The target was a DUF3152 domain-containing protein from Actinomycetota.

Target sequence: MKSSGKFDNTTLNLNAAGSSGTLRTYTVRTETSSGLDANKVAAQIAAVLNDPRSWTGKGSVRFALVAEPAKASFTITLASPVTAAKSCAITSGTCLVGTEVVLDALAWKNTAATYGSDAAGWQSYLVNHGVGTALGKKPANCAKAGKPAPVMMAQQATLGGCAANAWPYP

Starting minibinder sequence: GGYTMAEIKAAIEKVEAGIKAGAKMLIDNEENENFTEASQLEVLEKMALLSDTLHEKRVIVAAQ

Backbone model:
């Protein structure tokens, strides 16, 4: 995947699910060289973050998608591998730079072997893991073989005997 | 295996250096036509293994 250094921002506004918890506004952008559609990706990210299995599931936080970057408290950026590498010491497809959650666009398009054919599960993992870093969630490891991997575990290469899991609250 | 905290922190530095080397390889090959998307994925996969190791060791250090 080539880098362009240019981004398409979503034009979508989508309300947070529910009424309890701290409201976090966010926006989504995709690097133009990625071939990803900013609105399609933003809609998919919003569906993940509004799922009761996501970070919103205990009622402490809610996520509203906004089209205007100036109204967003954080940004989710799908960036080419080169652009992502220039932004941060990227690990396993994600990093946090200030209020920007960077997801590797090549990782987004290529389901990790640990997820098999479950592309939606893999993409949900990238979203929940990346947003978890923005919420200050700490890294985790597989605690017991056969249990769901913590979402804050790196799951791209190995699972340490855990089952693949995209959700903070599965 | 009981490693000292100093040994764990030294291992963290070595793993971080490996992740940075992977990032540098991606950047240095930006204009290399022979460095394909498959090449990029291969580097990302190697960085993911190192990230697994890094997360494990950081959990140990954070427990101190």
């Amino acid at each position: 995947m080539k880098s362009s250094g240019k981004f398409d921002n979503t034009t979508l506004n989508l309300n947070a699910a529910g009424s309890s918890g701290t409201l976090r506004t966010y926006t989504v952008r995709t690097e133009t060289s990625s071939g990803l559609d900013a609105n399609k990706v933003a809609a998919q990210i919003a569906a993940v973050l509004n799922d009761p299995r996501s970070w919103t599931g205990k009622g402490s936080v809610r996520f509203a998608l906004v089209a205007e970057p100036a109204k967003a408290s954080f940004t989710i950026t799908l960036a080419s591998p080169v652009t992502a590498a220039k932004s941060c010491a990227i690990t396993s497809g994600t990093c946090l730079v200030g209020t920007e959650v960077v997801l590797d666009a090549l990782a987004w398009k290529n389901t990790a072997a640990t997820y098999g054919s479950d592309a939606a599960g893999w993409q949900s993992y990238l979203v929940n893991h990346g947003v978890g870093t923005a919420l200050g969630k700490k890294p985790a490891n597989c605690a017991k073989a056969g249990k769901p991997a913590p979402v804050m575990m790196a799951q791209q290469a190995t699972l340490g005997g855990c089952a693949a899991n995209a959700w903070p609250y599965p | 295996g009981g490693y000292t905290m100093a040994e764990i922190k030294a291992a963290i530095e070595k793993v971080e250096a490996g992740i940075k080397a992977g990032a540098k390889m991606l950047i240095d090959n930006e204009e290399n036509e022979n460095f394909t998307e498959a090449s990029q994925l291969e580097v990302l996969e190697k960085m993911a293994l190192l990230s697994d190791t890094l997360h494990e060791k950081r959990v140990i250090v954070a427990a101190q």

All structures and outcomes below were computed by a structure prediction model, and none was tested in the laboratory.

## Step 1: Gln40 and Ala48

The binder received leucine in place of Gln40 and glycine in place of Ala48, both in its second helix, and ranked far lower than the starting design. No reliable binding mode emerged. Gln40 had hydrogen-bonded to the backbone of target Met1, which a leucine side chain cannot do, and Ala48 had rested against target Ser92 and Gln156. Glycine also tends to weaken helices, so either mutation could have been responsible.

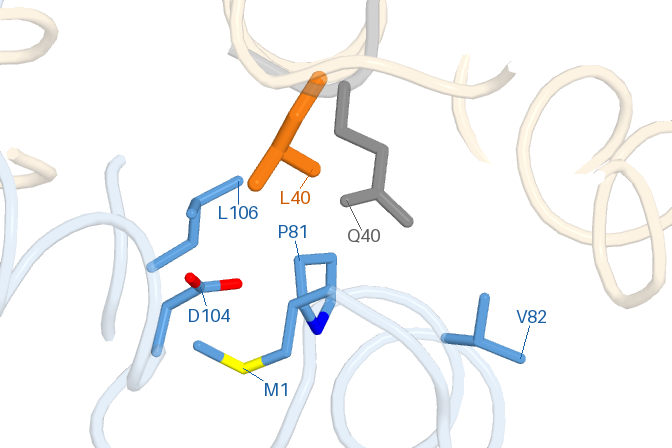
Leucine in place of Gln40, overlaid on the earlier pose near target Met1, Pro81 and Leu106, with the old side chain gray, the new one orange and target residues blue. Here and below, any dashes link polar atoms that lie close in one sampled model; some don't hold up in repeat predictions, and the text doesn't count them.

## Step 2: Leu26 and Ala48

Lysine in place of Leu26, with glutamine in place of Ala48, was predicted to destabilize the complex severely. The binder could not be placed with confidence. Leu26, in the first helix, had covered target Pro81 and Ala85, a nonpolar patch that probably suited a charged side chain poorly.

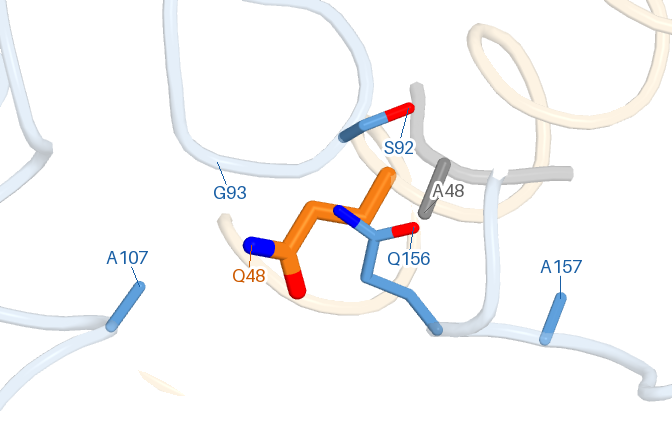
Glutamine in place of Ala48, with target Ser92, Ala107 and Gln156.

## Step 3: Ile27 and His55

Phenylalanine in place of Ile27 and valine in place of His55 ranked much worse. The phenylalanine kept contact with target Ala85 and Lys86 and added Val82, while the valine still met target Pro139. Binder Glu30 lost its salt bridge to target Lys86, but binder Glu31 gained one to target Lys2. These exchanges did not readily explain so large a drop.

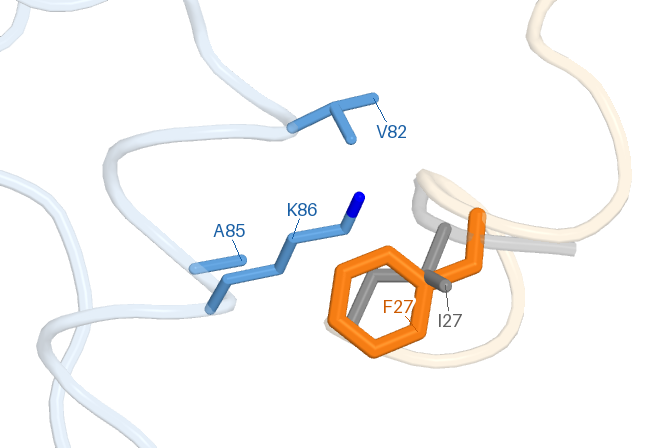
Phenylalanine in place of Ile27, with target Val82, Ala85 and Lys86.

## Step 4: Leu49 and Glu56

With isoleucine in place of Leu49 and histidine in place of Glu56, the rank hardly moved. The isoleucine only grazed target Ala157, where leucine had packed, while the histidine hydrogen-bonded to target Asn141. A small loss and a small gain may have offset each other.

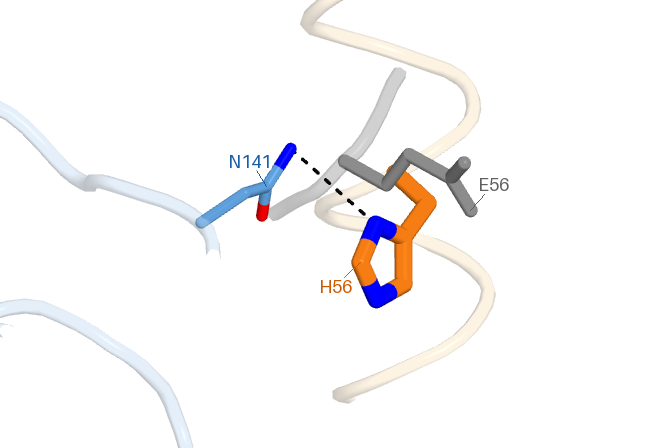
Histidine in place of Glu56, with target Asn141.

## Step 5: Ala23 and Glu56

Asparagine in place of Ala23 and leucine in place of Glu56 were expected to leave affinity about the same. Ala23 had scarcely reached the target, whereas asparagine hydrogen-bonded to the backbone of target Cys88, Ala89 and Thr91. The leucine lay against target Asn141, as glutamate had. The new bonds may only have repaid the cost of stripping water from polar groups.

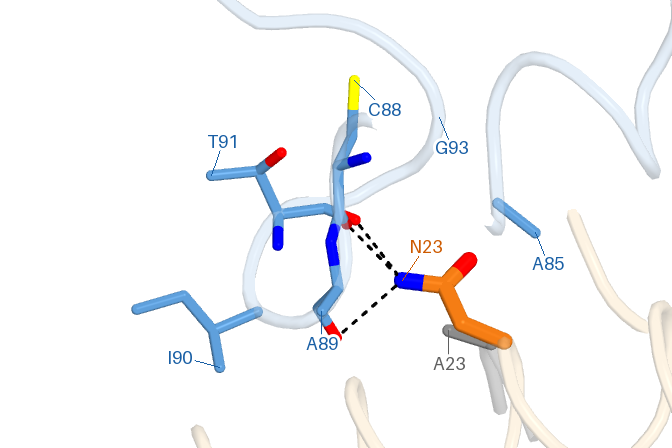
Asparagine in place of Ala23, with target Ala85, Cys88, Ala89 and Thr91.

## Step 6: Gln40 and Val59

Tyrosine in place of both Gln40 and Val59 was predicted to impair binding greatly. Tyr40 lay against target Pro81 and Val82, giving up the hydrogen bond to target Met1, and Tyr59 found no lasting partner. Binder Glu37 also stopped packing against that methionine, suggesting a loosened hold on the start of the target chain.

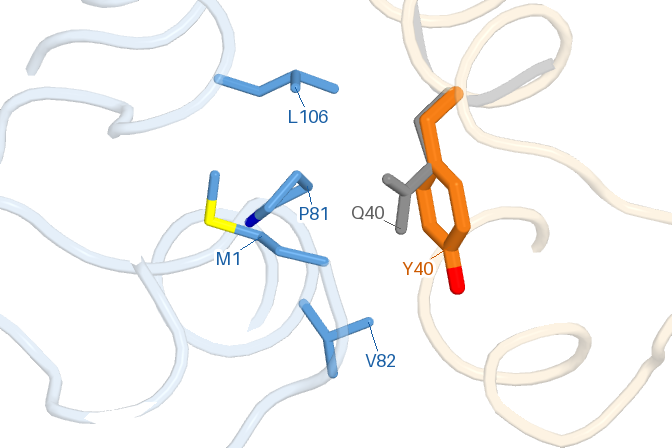
Tyrosine in place of Gln40, with target Met1, Pro81, Val82 and Leu106.

## Step 7: Glu30 and Ala48

Aspartate in place of Glu30, together with methionine in place of Ala48, was predicted to improve binding, and this design became the running best. Asp30, in the loop between the helices, gave up the salt bridge to target Lys86 but added hydrogen bonds to target Lys2 and the backbone of Ser3. Met48 reached target Ala107, kept contact with Gln156 and hydrogen-bonded through its backbone to target Ser92. Nearby, binder Asp52 gained a bond to the backbone of target Gln156.

The shorter acid may have fitted the target's backbone more closely, and the flexible, nonpolar methionine may have filled space that alanine left open. Their contributions could not be separated.

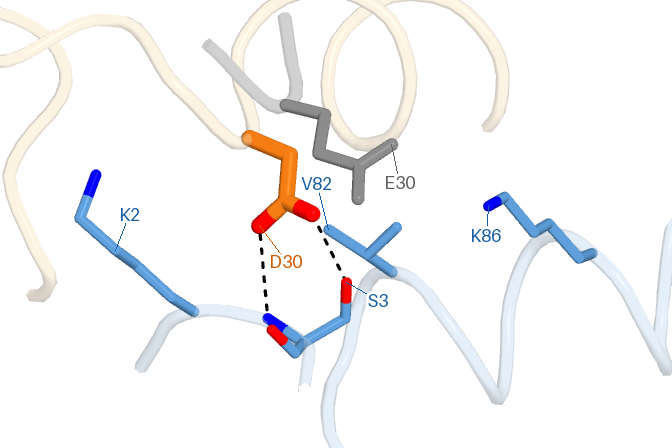
Aspartate in place of Glu30, with target Lys2, Ser3, Val82 and Lys86.

## Step 8: Lys20 and Glu37

Arginine in place of Lys20 and asparagine in place of Glu37 ranked far below the running best. The model found no convincing arrangement for the complex. Lys20 had leaned on target Ile90, and Glu37 had hydrogen-bonded to the backbone of target Met1. The shorter, uncharged asparagine may have been a poor substitute there.

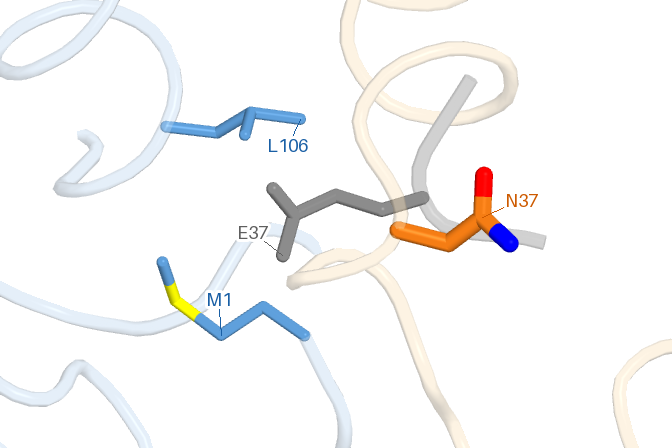
Asparagine in place of Glu37, overlaid on the earlier pose with target Met1 and Leu106.

## Step 9: Leu44 and Arg58

Arginine in place of Leu44, with lysine in place of Arg58, was expected to reduce affinity. Arg44 formed a salt bridge with target Asp104 but lost leucine's contacts with target Leu106 and Ala107. Position 58 made little contact either way. The charge pair apparently did not make up for the lost nonpolar packing.

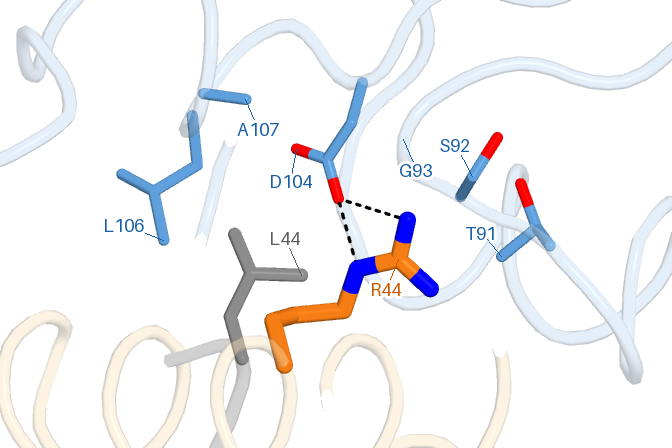
Arginine in place of Leu44, with target Asp104, Leu106 and Ala107.

## Step 10: Lys20 and Gln40

The variant with tryptophan in place of Lys20 and valine in place of Gln40 ranked far worse. It docked differently, with Trp20 against target Ala47, Asn50 and Asp51 instead of Ile90, and Val40 away from target Met1. Losing the glutamine's hydrogen bond may have helped dislodge it, though the bulky tryptophan could also have done so.

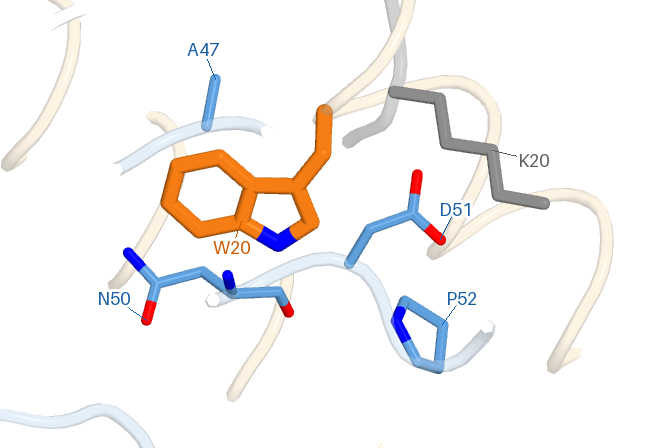
Tryptophan in place of Lys20, with the old binder overlaid on the new pose near target Ala47, Asn50 and Asp51.

## Step 11: Glu37 and Glu56

Aspartate in place of Glu37 and histidine in place of Glu56 were predicted to destabilize the complex. Asp37 preserved the contacts with target Met1 and Leu106, but His56 only brushed target Asn141, where Glu56 had now been hydrogen-bonding through its backbone. Binder Asp52 also lost its bonds to target Gln156, so the second helix may have been seated less well.

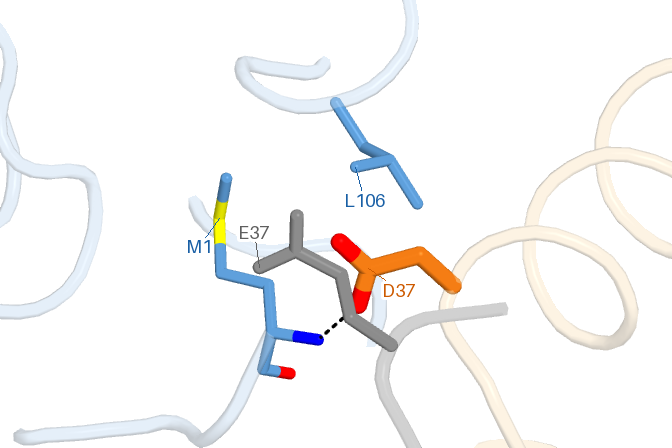
Aspartate in place of Glu37, with target Met1 and Leu106.

## Step 12: Asp30 and Glu56

Restoring glutamate in place of Asp30, along with glutamine in place of Glu56, ranked lower. Glu30 still bonded to target Ser3 but lost the backbone link to target Lys2. Gln56 exchanged a hydrogen bond with target Asn141 for one with Thr158, and binder Asp52 and His55 each lost a bond to the target's backbone. The longer acid may have fitted the loop site less snugly.

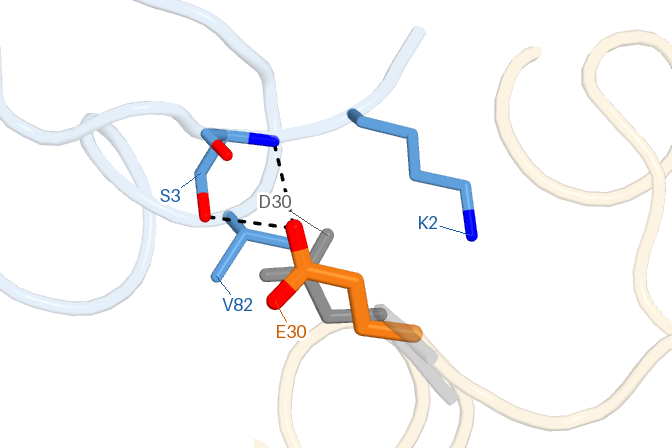
Glutamate in place of Asp30, with target Lys2, Ser3 and Val82.

## Step 13: Lys20 and Asp30

A large loss of affinity was expected from tryptophan in place of Lys20 combined with tyrosine in place of Asp30. No dependable docking was obtained. An aromatic ring was unlikely to reproduce aspartate's compact bonding to target Ser3, although the tryptophan had also featured in a large drop at step 10.

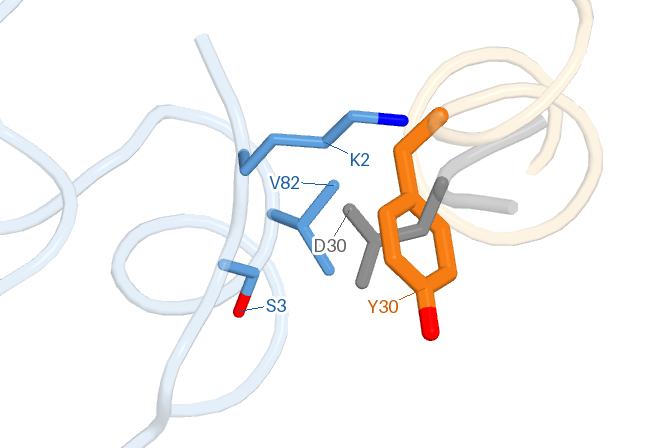
Tyrosine in place of Asp30, with target Lys2, Ser3 and Val82.

## Step 14: Gln40 and Leu44

Isoleucine in place of Gln40 and alanine in place of Leu44 were predicted to impair binding sharply. The binder's position became uncertain. Isoleucine could not supply the hydrogen bond to target Met1, and alanine was probably too small to span target Asp104, Leu106 and Ala107 as leucine had.

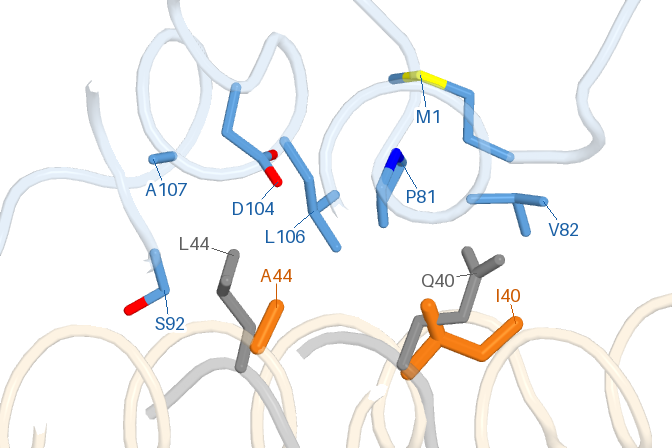
Isoleucine in place of Gln40 and alanine in place of Leu44, overlaid on the earlier pose near target Met1, Asp104, Leu106 and Ala107.

## Step 15: Glu31 and Ser51

Lysine in place of Glu31 and alanine in place of Ser51 ranked worse. Both positions made only glancing contact before and after, yet binder Met48 lost target Ala107 and binder Asp52 lost a bond to target Gln156. Repulsion between the new lysine and target Lys2 was possible, but the cause remained unclear.

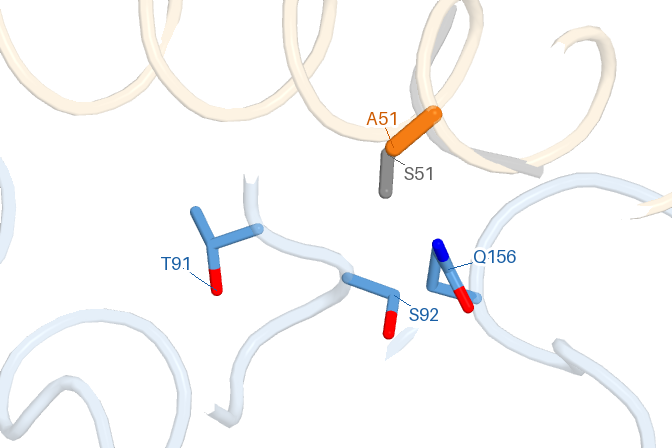
Alanine in place of Ser51, with target Thr91, Ser92 and Gln156.

## Step 16: Ile19 and Leu49

Tyrosine in place of Ile19 and asparagine in place of Leu49 left predicted binding essentially unchanged. The binder shifted, with Tyr19 meeting target Cys88 and Gly93 instead of Ile90, and Asn49 bonding to target Gln156 instead of packing on Ala157. Binder Met48 traded target Ala107 for Trp122. One set of contacts seemed to have replaced another of similar worth.

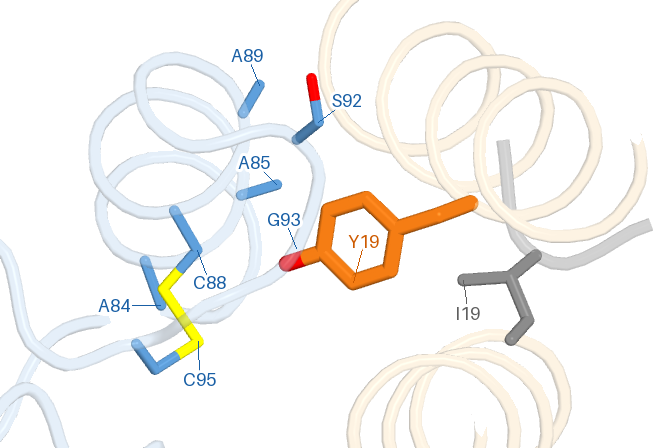
Tyrosine in place of Ile19, with target Cys88, Ser92 and Gly93.

## Step 17: Ala6 and Glu56

Glutamate in place of Ala6 and glutamine in place of Glu56 were predicted to stabilize the complex, giving a new running best. Gln56 kept its packing and backbone hydrogen bond with target Asn141 and added a bond to Thr158. Its amide, able both to donate and to accept hydrogen bonds, plausibly suited this polar edge. Position 6 made no persistent contact before or after, but an indirect effect could not be excluded. Since Gln56 had also been present in step 12, the loss there more likely came from replacing Asp30.

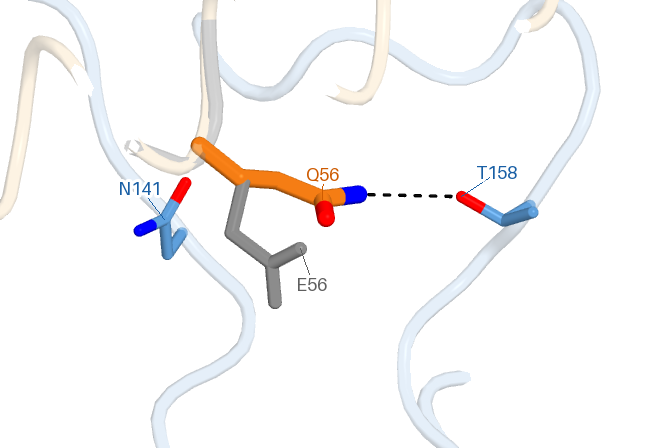
Glutamine in place of Glu56, with target Asn141 and Thr158.

## The final design and the target's preferences

The best design overall carried Glu6, Asp30, Met48 and Gln56 from steps 7 and 17. It ranked far higher than the start, and its interface was predicted with confidence.

Final sequence: GGYTMEEIKAAIEKVEAGIKAGAKMLIDNDENENFTEASQLEVLEKMMLLSDTLHQKRVIVAAQ

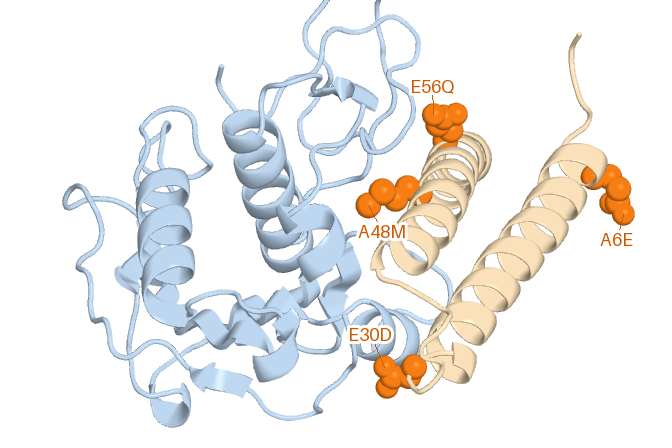
The final complex, with the target pale blue, the binder pale orange and side chains that differ from the start as orange spheres.

The predictions favored hydrogen-bonding side chains facing the start of the target chain: a short acid at binder position 30 for target Ser3, and Glu37 and Gln40 for the backbone of target Met1. They favored nonpolar packing in the middle, with binder Leu26 and Ile27 on target Pro81 and Ala85, and binder Leu41, Leu44 and Met48 around target Leu106 and Ala107. At the far end, binder Asp52 bonded to the backbone of target Gln156 through Thr158, binder His55 to that of target Ala140, and binder Gln56 to target Asn141 and Thr158.

Because mutations came in pairs, individual preferences remained inferences. The predictions argued against nonpolar or aromatic residues at binder position 40, shortening Glu37, placing a charge at 26 or 44, shrinking Leu44, and aromatic rings at 20, 27 or 30. Positions 19, 23, 49 and 56 appeared more tolerant, and a new hydrogen bond or salt bridge was no guarantee of a better rank.